# A minibinder interface on a putative Magnetospirillum transcriptional regulator

A protein surface that intersperses charged and nonpolar side chains poses a problem of balance: a binder has to cover the nonpolar groups without stranding charges away from water. This problem was examined for an 80-residue minibinder against a putative transcriptional regulator from an unclassified Magnetospirillum, whose sequence here may represent a single domain. All structures and binding effects were computed, so they are plausible estimates rather than measurements.

Target sequence: MSQVESEDLVPLSEMGSRLRTHRLARGWTLKQVAEASGLAISTVSKVERGQMSPTYDKLLQLSRGLGIDISELFGPPPEGTVARRSVVTRRDQAHRVSTPNYDYGYLAATLAGKTMVPATAWVKARSLKDFGPLLRHAGEEFLFVLSGVVEVHLDDREPVLLGQGESIYFDAGQGHAFLSVGNGDAEILVVLSGDDRR

Starting binder sequence: MSLKLEPQAYEKEADGFGSFIQVSGLLDGLPFSFKYYAFGYYKLDASELPEETVKEFRANVKAYLDEMLEFVEEQIEKQQ

Predicted complex (target, then binder):
Amino acid sequence: MSQVESEDLVPLSEMGSRLRTHRLARGWTLKQVAEASGLAISTVSKVERGQMSPTYDKLLQLSRGLGIDISELFGPPPEGTVARRSVVTRRDQAHRVSTPNYDYGYLAATLAGKTMVPATAWVKARSLKDFGPLLRHAGEEFLFVLSGVVEVHLDDREPVLLGQGESIYFDAGQGHAFLSVGNGDAEILVVLSGDDRR
Amino acid sequence: MSLKLEPQAYEKEADGFGSFIQVSGLLDGLPFSFKYYAFGYYKLDASELPEETVKEFRANVKAYLDEMLEFVEEQIEKQQ
């Protein structure tokens, strides 16, 4: 006799498949997502197929192109609004995403409708040459150094060095990059606002 | 040993859990329905499936999902 337990939601936890499903649920082709996101068709295709881990900037471009919050690419289904809810994220429960420049641990990934996107990150890049084009996205961003030393670049401004316990708050519409200085990768906490507030 | 998946129809709708794609058809010759929500969760309507089939499906769900999404892609391409 068949089991009916299959009617429960079951996590699959594949960012590429989630991205593809958001696209297909809109009846969009790869070209339409690429145009809406400002990304190459090949980039969208590789991300969907799990052949590329997108940079943070690319994730924001994708989510904005699709009209979704970046958190909708991660975590289990929402259990309600942020109001009157709390979520604990233990050290081993962060949603890990590795990109060329950062190893992210997204926090509170199970809660939908957040106005802030908190994450820890290991900062891998050591120079602007290795980092590549600066990131930009709408909203505000807060960075706090958990360990090590971070060099913060904002557009043409003189870079700022931040040590453990130091922080910076900035308009993320500025081009930005974070680099590790010294031995080993620095670890940071970042919190992003996902809307256009000014 | 893989199951024979034969997608036959799809829908794109939304419910209280959000937007989803639903694929229906035959799995080893028996009716099934599979919902995949855009937030990365799925439901399998396995009411007519043997327990062993459900276990095999879940153990290899990524491959079956890829196959079903390709089916949906092809249907969308035909309508464009």

All mutations were in the binder. Each design was made from, and compared with, the best one so far, called the working design.

## The sheet and its neighboring loops

Design 1 combined p.Ala38Gly + p.Glu48Leu in loops with p.Arg58Lys in helix 1. The starting binder had no reliable placement on the target, so these residues had no assignable partners. After these mutations, the predicted affinity was lower. The placement remained uncertain, leaving no contacts to explain the decline.

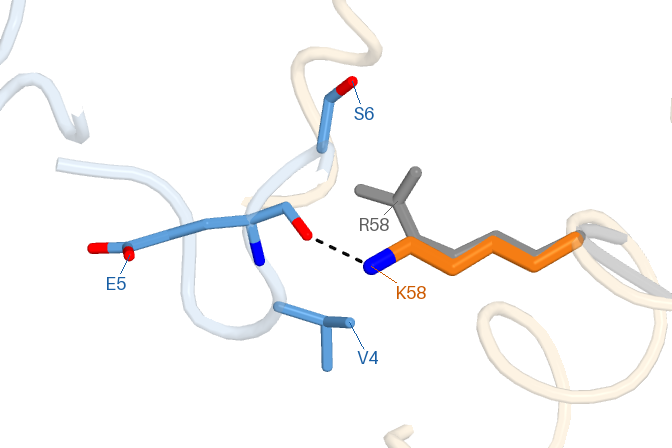
The p.Arg58Lys site near target Val4, Glu5 and Ser6, with the old binder laid onto the new pose (old side chain gray, new orange, target residues blue). In every panel, a dashed line is a polar contact in that particular model; the discussion ignores those that don't recur across predictions.

Design 2 carried p.Tyr36Leu in strand 3, where the tyrosine likewise had no dependable contacts. With this mutation, the modelled hold on the target loosened. No reliable pose emerged, so the cost of removing the ring could not be traced to the interface.

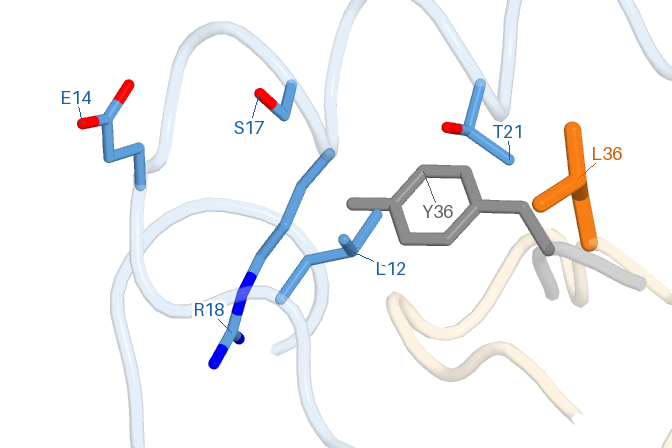
The p.Tyr36Leu site with target Leu12, Glu14, Ser17, Arg18 and Thr21.

Design 3 introduced p.Tyr41Asn in strand 4, again at a residue without known partners. In this variant, predicted recognition of the target was about the same. Asn41 formed a hydrogen bond to target Glu7, but this brought no evident advantage, and the starting sequence was retained.

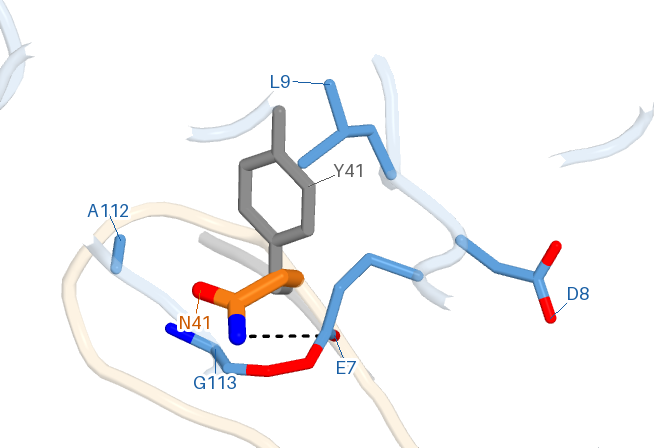
The p.Tyr41Asn site near target Glu7, Asp8 and Leu9, with the old binder laid onto the new pose.

Design 4 made p.Ala38Leu, at a loop alanine with no established contacts. The computed binding call was a large gain, and this became the working design. Leu38 packed against target Thr21 and His22 and made a backbone hydrogen bond to target Arg18. Its longer nonpolar side chain probably covered helical surface beyond the reach of alanine, helping to settle the binder in place.

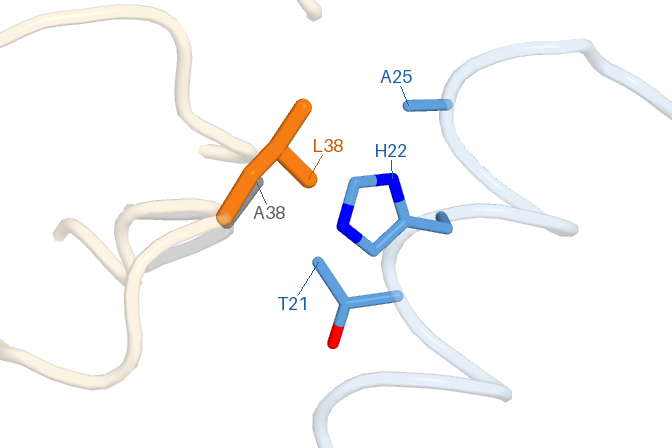
The p.Ala38Leu site with target Thr21, His22 and Ala25, the old binder laid onto the new pose.

## Contacts along the target helix

Design 5 combined p.Tyr36Phe + p.Phe39Lys + p.Glu70Asp. Tyr36 had packed against target Leu12, Ser17 and Thr21 and hydrogen-bonded to the Leu12 backbone. Loop residue Phe39 had grazed target Arg18 and Pro76, and Glu70 in helix 2 had formed a salt bridge with target Arg20. After these mutations, the predicted affinity was higher, and all three were carried forward. Phe36 and Lys39 only brushed the target, whereas Asp70 paired with both target Arg20 and Arg49. Binder Leu38 shifted its backbone hydrogen bond to target His22 and reached Ala25, and binder Asp45 no longer lay near the like-charged target Glu7. Better charge pairing may have helped, although no mutation was isolated.

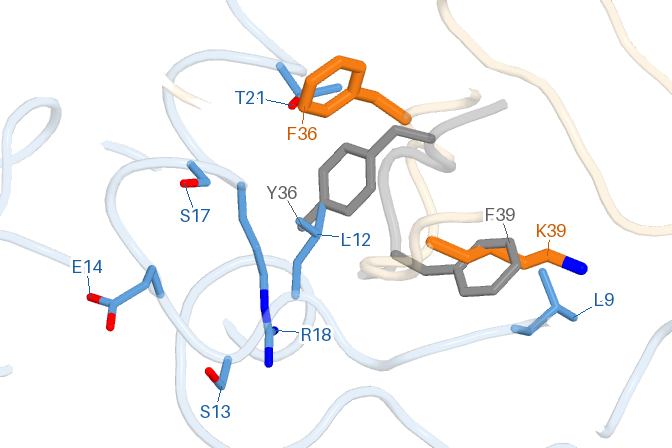
The p.Tyr36Phe and p.Phe39Lys sites with target residues including Leu12, Ser17, Arg18 and Thr21.

Design 6 carried p.Lys12Arg in strand 1, where the lysine had packed against target Ala25 and hydrogen-bonded to its backbone. With this mutation, the modelled hold loosened. Arginine kept both interactions, but binder Leu38 lost target Thr21 and binder Tyr41 lost target Pro77. The bulkier guanidinium group may have nudged the sheet out of position.

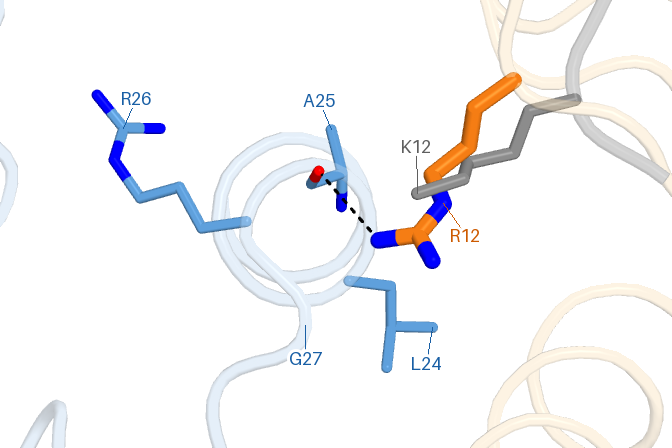
The p.Lys12Arg site with target Leu24, Ala25, Arg26 and Gly27.

Design 7 combined p.Lys39Pro + p.Leu65His + p.Glu73Gln. Lys39 had grazed target Pro77, and Leu65 in helix 2 had grazed target Leu12 and Ser17. Glu73 had formed salt bridges with target Arg20 and Arg23 while packing against Leu24. In this variant, predicted recognition was much poorer. Pro39 made no lasting contact, His65 only brushed target Leu12, and Gln73 reduced the salt bridges to hydrogen bonds. Binder Asp70 also lost target Arg49. Weaker charge pairing was a plausible cause, though the proline or histidine could have contributed.

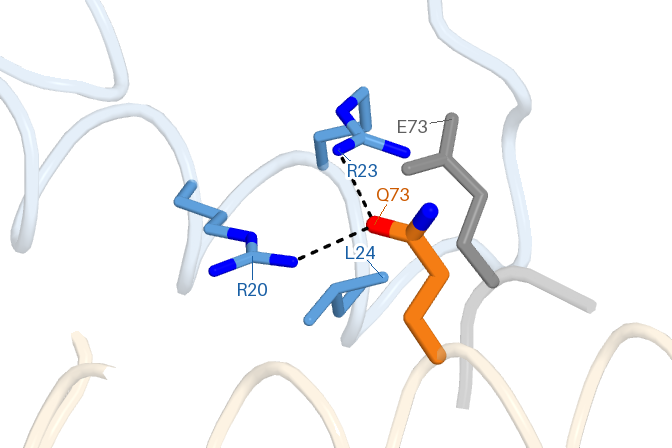
The p.Glu73Gln site with target Arg20, Arg23 and Leu24.

Design 8 introduced p.Leu38Ile + p.Tyr42Thr + p.Leu69Arg. Leu38 had covered target Thr21, His22 and Ala25. Tyr42 in strand 4 had paired backbones with target Val10 and packed against Val10 and Leu12, while Leu69 in helix 2 had rested on target Arg20 and Leu24. The computed binding call was a large loss. Ile38 no longer packed against target Thr21, nor Thr42 against Val10. Arg69 gained hydrogen bonds to target Ser17 and Thr21 but brought a positive charge close to Arg20. Repulsion and reduced packing may together have outweighed the new polar contacts.

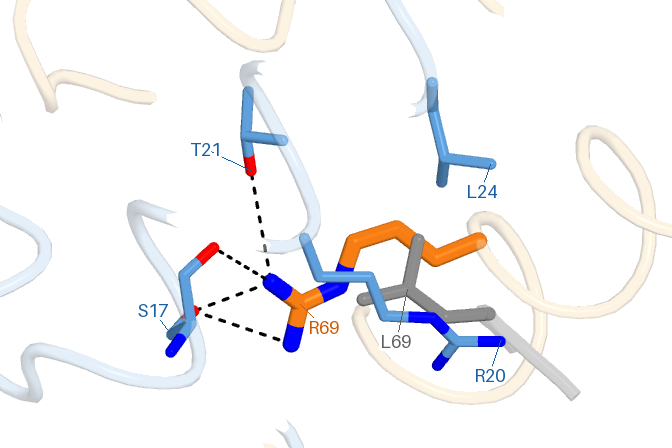
The p.Leu69Arg site with target Ser17, Arg20, Thr21 and Leu24.

Design 9 made p.Gln79Glu at the end of helix 2, where the glutamine had no persistent target contact. After this mutation, the predicted affinity was essentially the same, and it was not kept. Glu79 also stayed clear of the target, which probably explained the tolerance. Binder Lys12 gained a hydrogen bond to the target Leu24 backbone without apparent benefit.

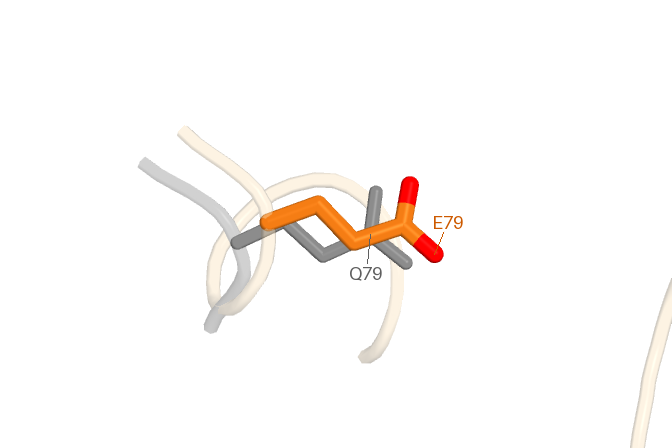
The p.Gln79Glu site, with no target residue close enough to be drawn.

Design 10 carried p.Leu69Val, shortening the side chain that lay against target Arg20 and Leu24. With this mutation alone, the modelled hold loosened sharply. The binder could no longer be placed with confidence. Valine is nonpolar but has less reach than leucine and is less suited to helices, so shape probably mattered here as well as hydrophobicity.

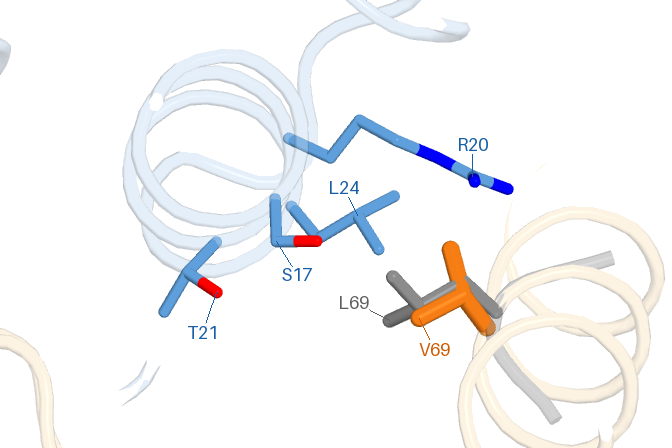
The p.Leu69Val site with target Ser17, Arg20, Thr21 and Leu24.

## The target's N-terminal segment and adjoining surface

Design 11 combined p.Phe17Tyr + p.Phe34Leu + p.Lys62Gln. Loop residue Phe17 had packed against target Leu9, and Phe34 in strand 3 had made no stable contact. Lys62 in helix 2 had packed against target Glu14 and hydrogen-bonded to the Arg49 backbone. In this variant, predicted recognition was better, and it became the working design. Tyr17 kept the Leu9 contact and Leu34 stayed off the target. Gln62 still lay against target Glu14 but now hydrogen-bonded to Ser17. The neutral amide may have suited this polar spot, but the modest contact changes did not establish which mutation helped.

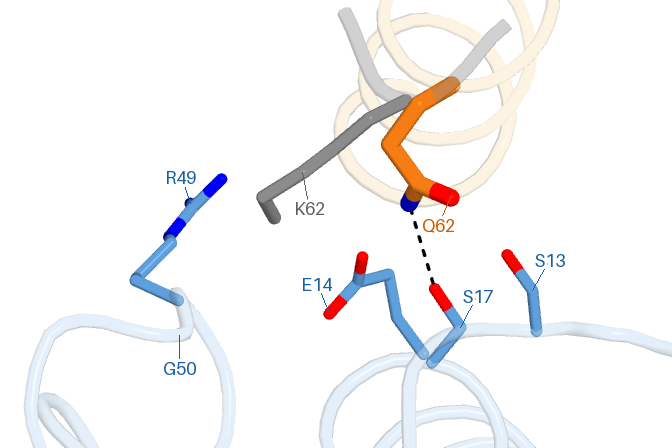
The p.Lys62Gln site with target Ser13, Glu14, Ser17, Arg49 and Gly50.

Design 12 introduced p.Gly40Lys + p.Tyr42Met + p.Glu73Ile. Gly40 and Tyr42 had paired the backbone of strand 4 with target Leu12 and Val10, respectively, and Glu73 had engaged target Arg20 and Arg23. The computed binding call was a large loss, with no reliable pose remaining. A side chain at position 40 may have crowded the backbone pairing, and isoleucine could not form salt bridges, but these effects were not separated from loss of the tyrosine.

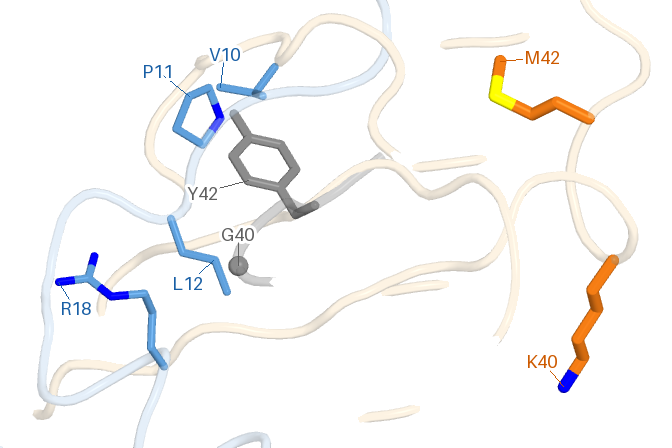
The p.Gly40Lys and p.Tyr42Met sites near target Val10, Pro11, Leu12 and Arg18, with the variant laid onto the earlier design's pose.

Design 13 combined p.Leu38Pro + p.Tyr41Ser + p.Glu51Asp. Leu38 had sat against the target helix, Tyr41 against target Leu9, Val10, Pro11 and Pro76, and Glu51 in helix 1 against target Val4. After these mutations, the predicted affinity was far lower. The pose became uncertain. Proline may have distorted the loop, while serine removed a broad packing surface. The earlier tolerance of asparagine at position 41 was a poor guide, having been seen in a binder without a settled pose.

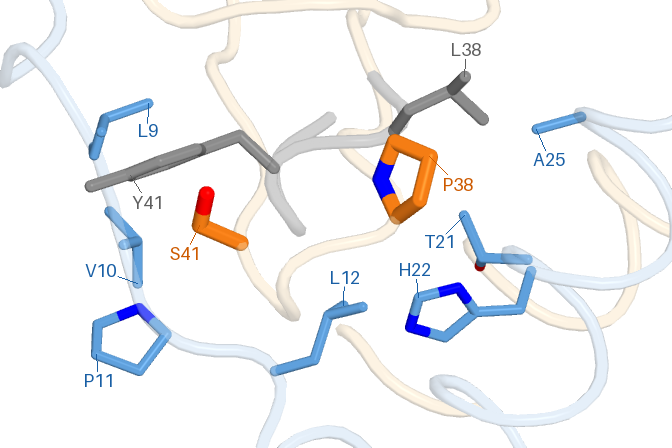
The p.Tyr41Ser and p.Leu38Pro sites with target Leu9, Val10, Pro11, Leu12, Thr21, His22 and Ala25.

## The binder's loop, second helix and flanking strands

Design 14 carried p.Leu38Asp, at the residue that covered target Thr21, His22 and Ala25. With this mutation, the modelled hold loosened greatly. Asp38 retained the backbone hydrogen bond to target His22 but lost all the packing. This suggested that the position's value lay mainly in its nonpolar side chain, which a short, strongly hydrated carboxylate could not replace.

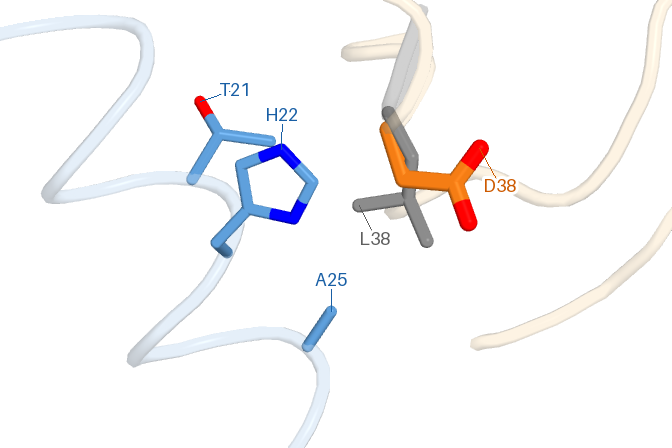
The p.Leu38Asp site with target Thr21, His22 and Ala25.

Design 15 introduced p.Phe36Tyr + p.Glu77Lys + p.Gln79Glu. In the working design, Phe36 packed against target Leu12, and the two helix 2 residues had no regular partners. In this variant, predicted recognition was largely intact, and the working design stood. Tyr36 kept the Leu12 contact, suggesting that either ring could serve, while Lys77 and Glu79 remained off the target. Binder Asp70 lost target Arg49, and binder Lys12 gained a hydrogen bond to the target Leu24 backbone.

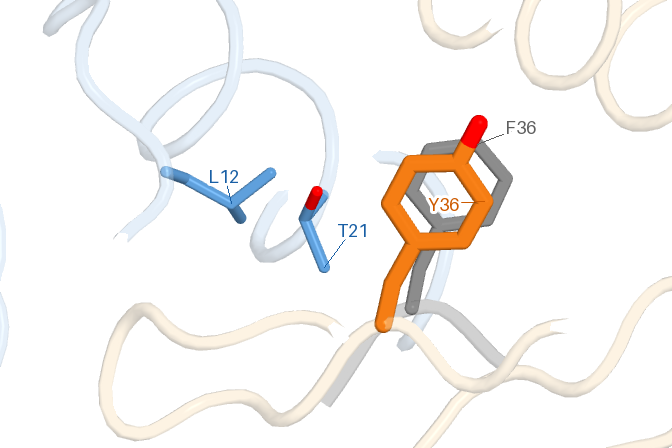
The p.Phe36Tyr site with target Leu12 and Thr21.

Design 16 combined p.Gln62Asp + p.Leu69Gln + p.Asp70Glu. Gln62 had contacted target Glu14 and Ser17, Leu69 had packed against Arg20 and Leu24, and Asp70 had paired with Arg20 and Arg49. The computed binding call was a large loss. Asp62 placed a negative charge beside target Glu14, and Glu70 kept only Arg20. Gln69 retained its packing partners and added hydrogen bonds to target Ser17 and Thr21. These probably did not repay the repulsion and the cost of burying an amide.

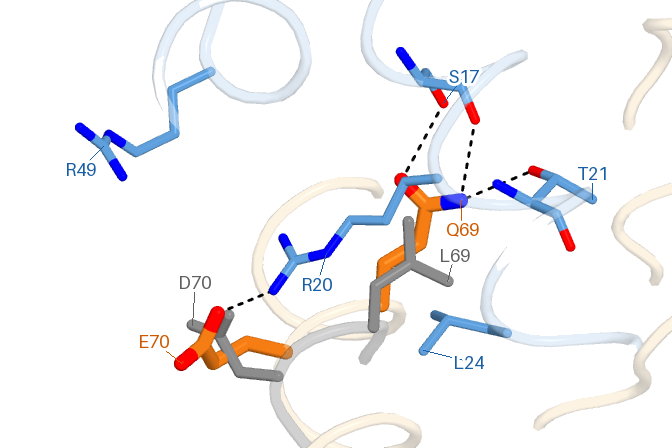
The p.Leu69Gln and p.Asp70Glu sites with target Ser17, Arg20, Thr21, Leu24 and Arg49.

Design 17 carried p.Leu69Trp + p.Asp70Trp + p.Val72Leu. Leu69 and Val72 had both packed against target Leu24, beside the salt bridges of Asp70. After these mutations, the predicted affinity was far lower. Trp69 extended its packing to target Leu12 and Ser17, and Leu72 kept Leu24, but Trp70 made no lasting contact and binder Gln62 came away from target Glu14. The added bulk apparently could not make up for the lost salt bridges and may itself have fitted poorly.

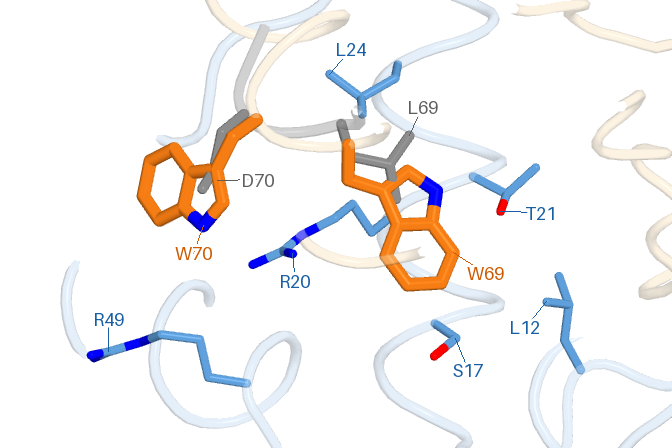
The p.Leu69Trp and p.Asp70Trp sites with target Leu12, Ser17, Arg20, Thr21, Leu24 and Arg49.

Design 18 introduced p.Lys12Gln + p.Leu44Arg + p.Ile76Leu. Lys12 had engaged target Ala25, Leu44 in strand 4 had grazed target Asp8, and Ile76 in helix 2 had packed against target Leu24 and Gly27. With these mutations, the modelled hold loosened markedly. No dependable pose remained, so contacts could not show which change was responsible.

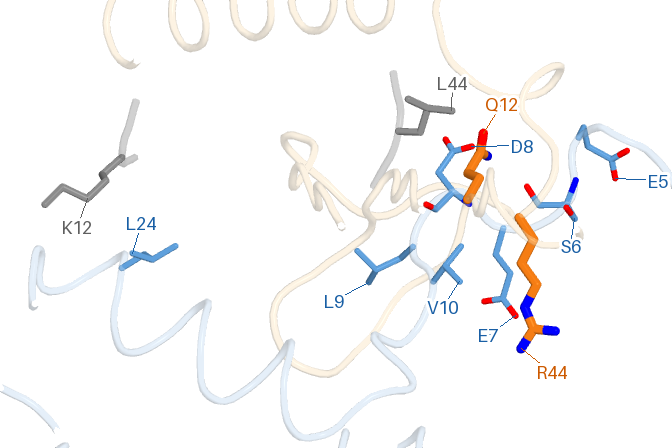
The p.Lys12Gln and p.Leu44Arg sites near target Glu5 through Val10 and Leu24, with the variant laid onto the earlier design's pose.

## The complete interface

Design 11 was the best overall, with far better predicted binding than the starting sequence and a confidently modelled interface. It carried p.Phe17Tyr + p.Phe34Leu + p.Tyr36Phe + p.Ala38Leu + p.Phe39Lys + p.Lys62Gln + p.Glu70Asp.

Final binder sequence: MSLKLEPQAYEKEADGYGSFIQVSGLLDGLPFSLKFYLKGYYKLDASELPEETVKEFRANVQAYLDEMLDFVEEQIEKQQ

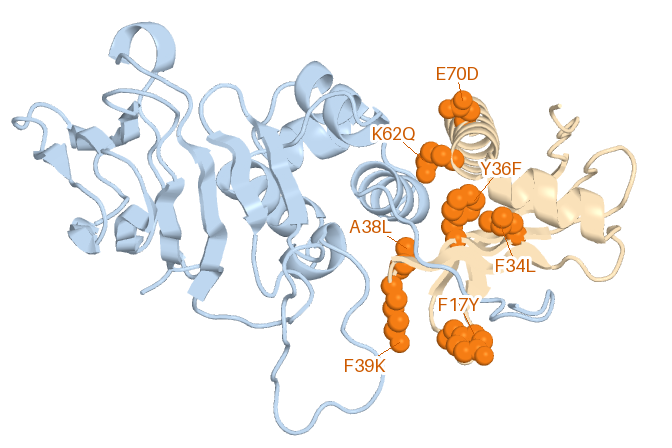
The whole final complex, with the target pale blue, the binder pale orange and side chains that differ from the start as orange spheres.

The predictions favored leucine at two binder positions: 38, against target Thr21, His22 and Ala25, and 69, against target Arg20 and Leu24. Single mutations supported both, as they did lysine over arginine at position 12, beside target Ala25. Binder Ile21, Val72 and Ile76 added nonpolar cover around target Leu24.

Support for the remaining preferences came mostly from combined mutations. The models favored acidic residues at binder positions 70 and 73, facing target Arg20, Arg23 and Arg49, and a neutral amide at 62, beside target Glu14 and Ser17. They also favored keeping strand 4 paired with target Val10 and Leu12, with glycine at 40 and aromatic rings at 36, 41 and 42. Positions 77 and 79 appeared tolerant.

The predictions argued against small or charged residues at binder position 38, shorter, bulkier or polar residues at 69, and like charges beside target Glu14 or Arg20. Extra hydrogen bonds did not rescue designs that gave up well-fitted packing or charge pairing.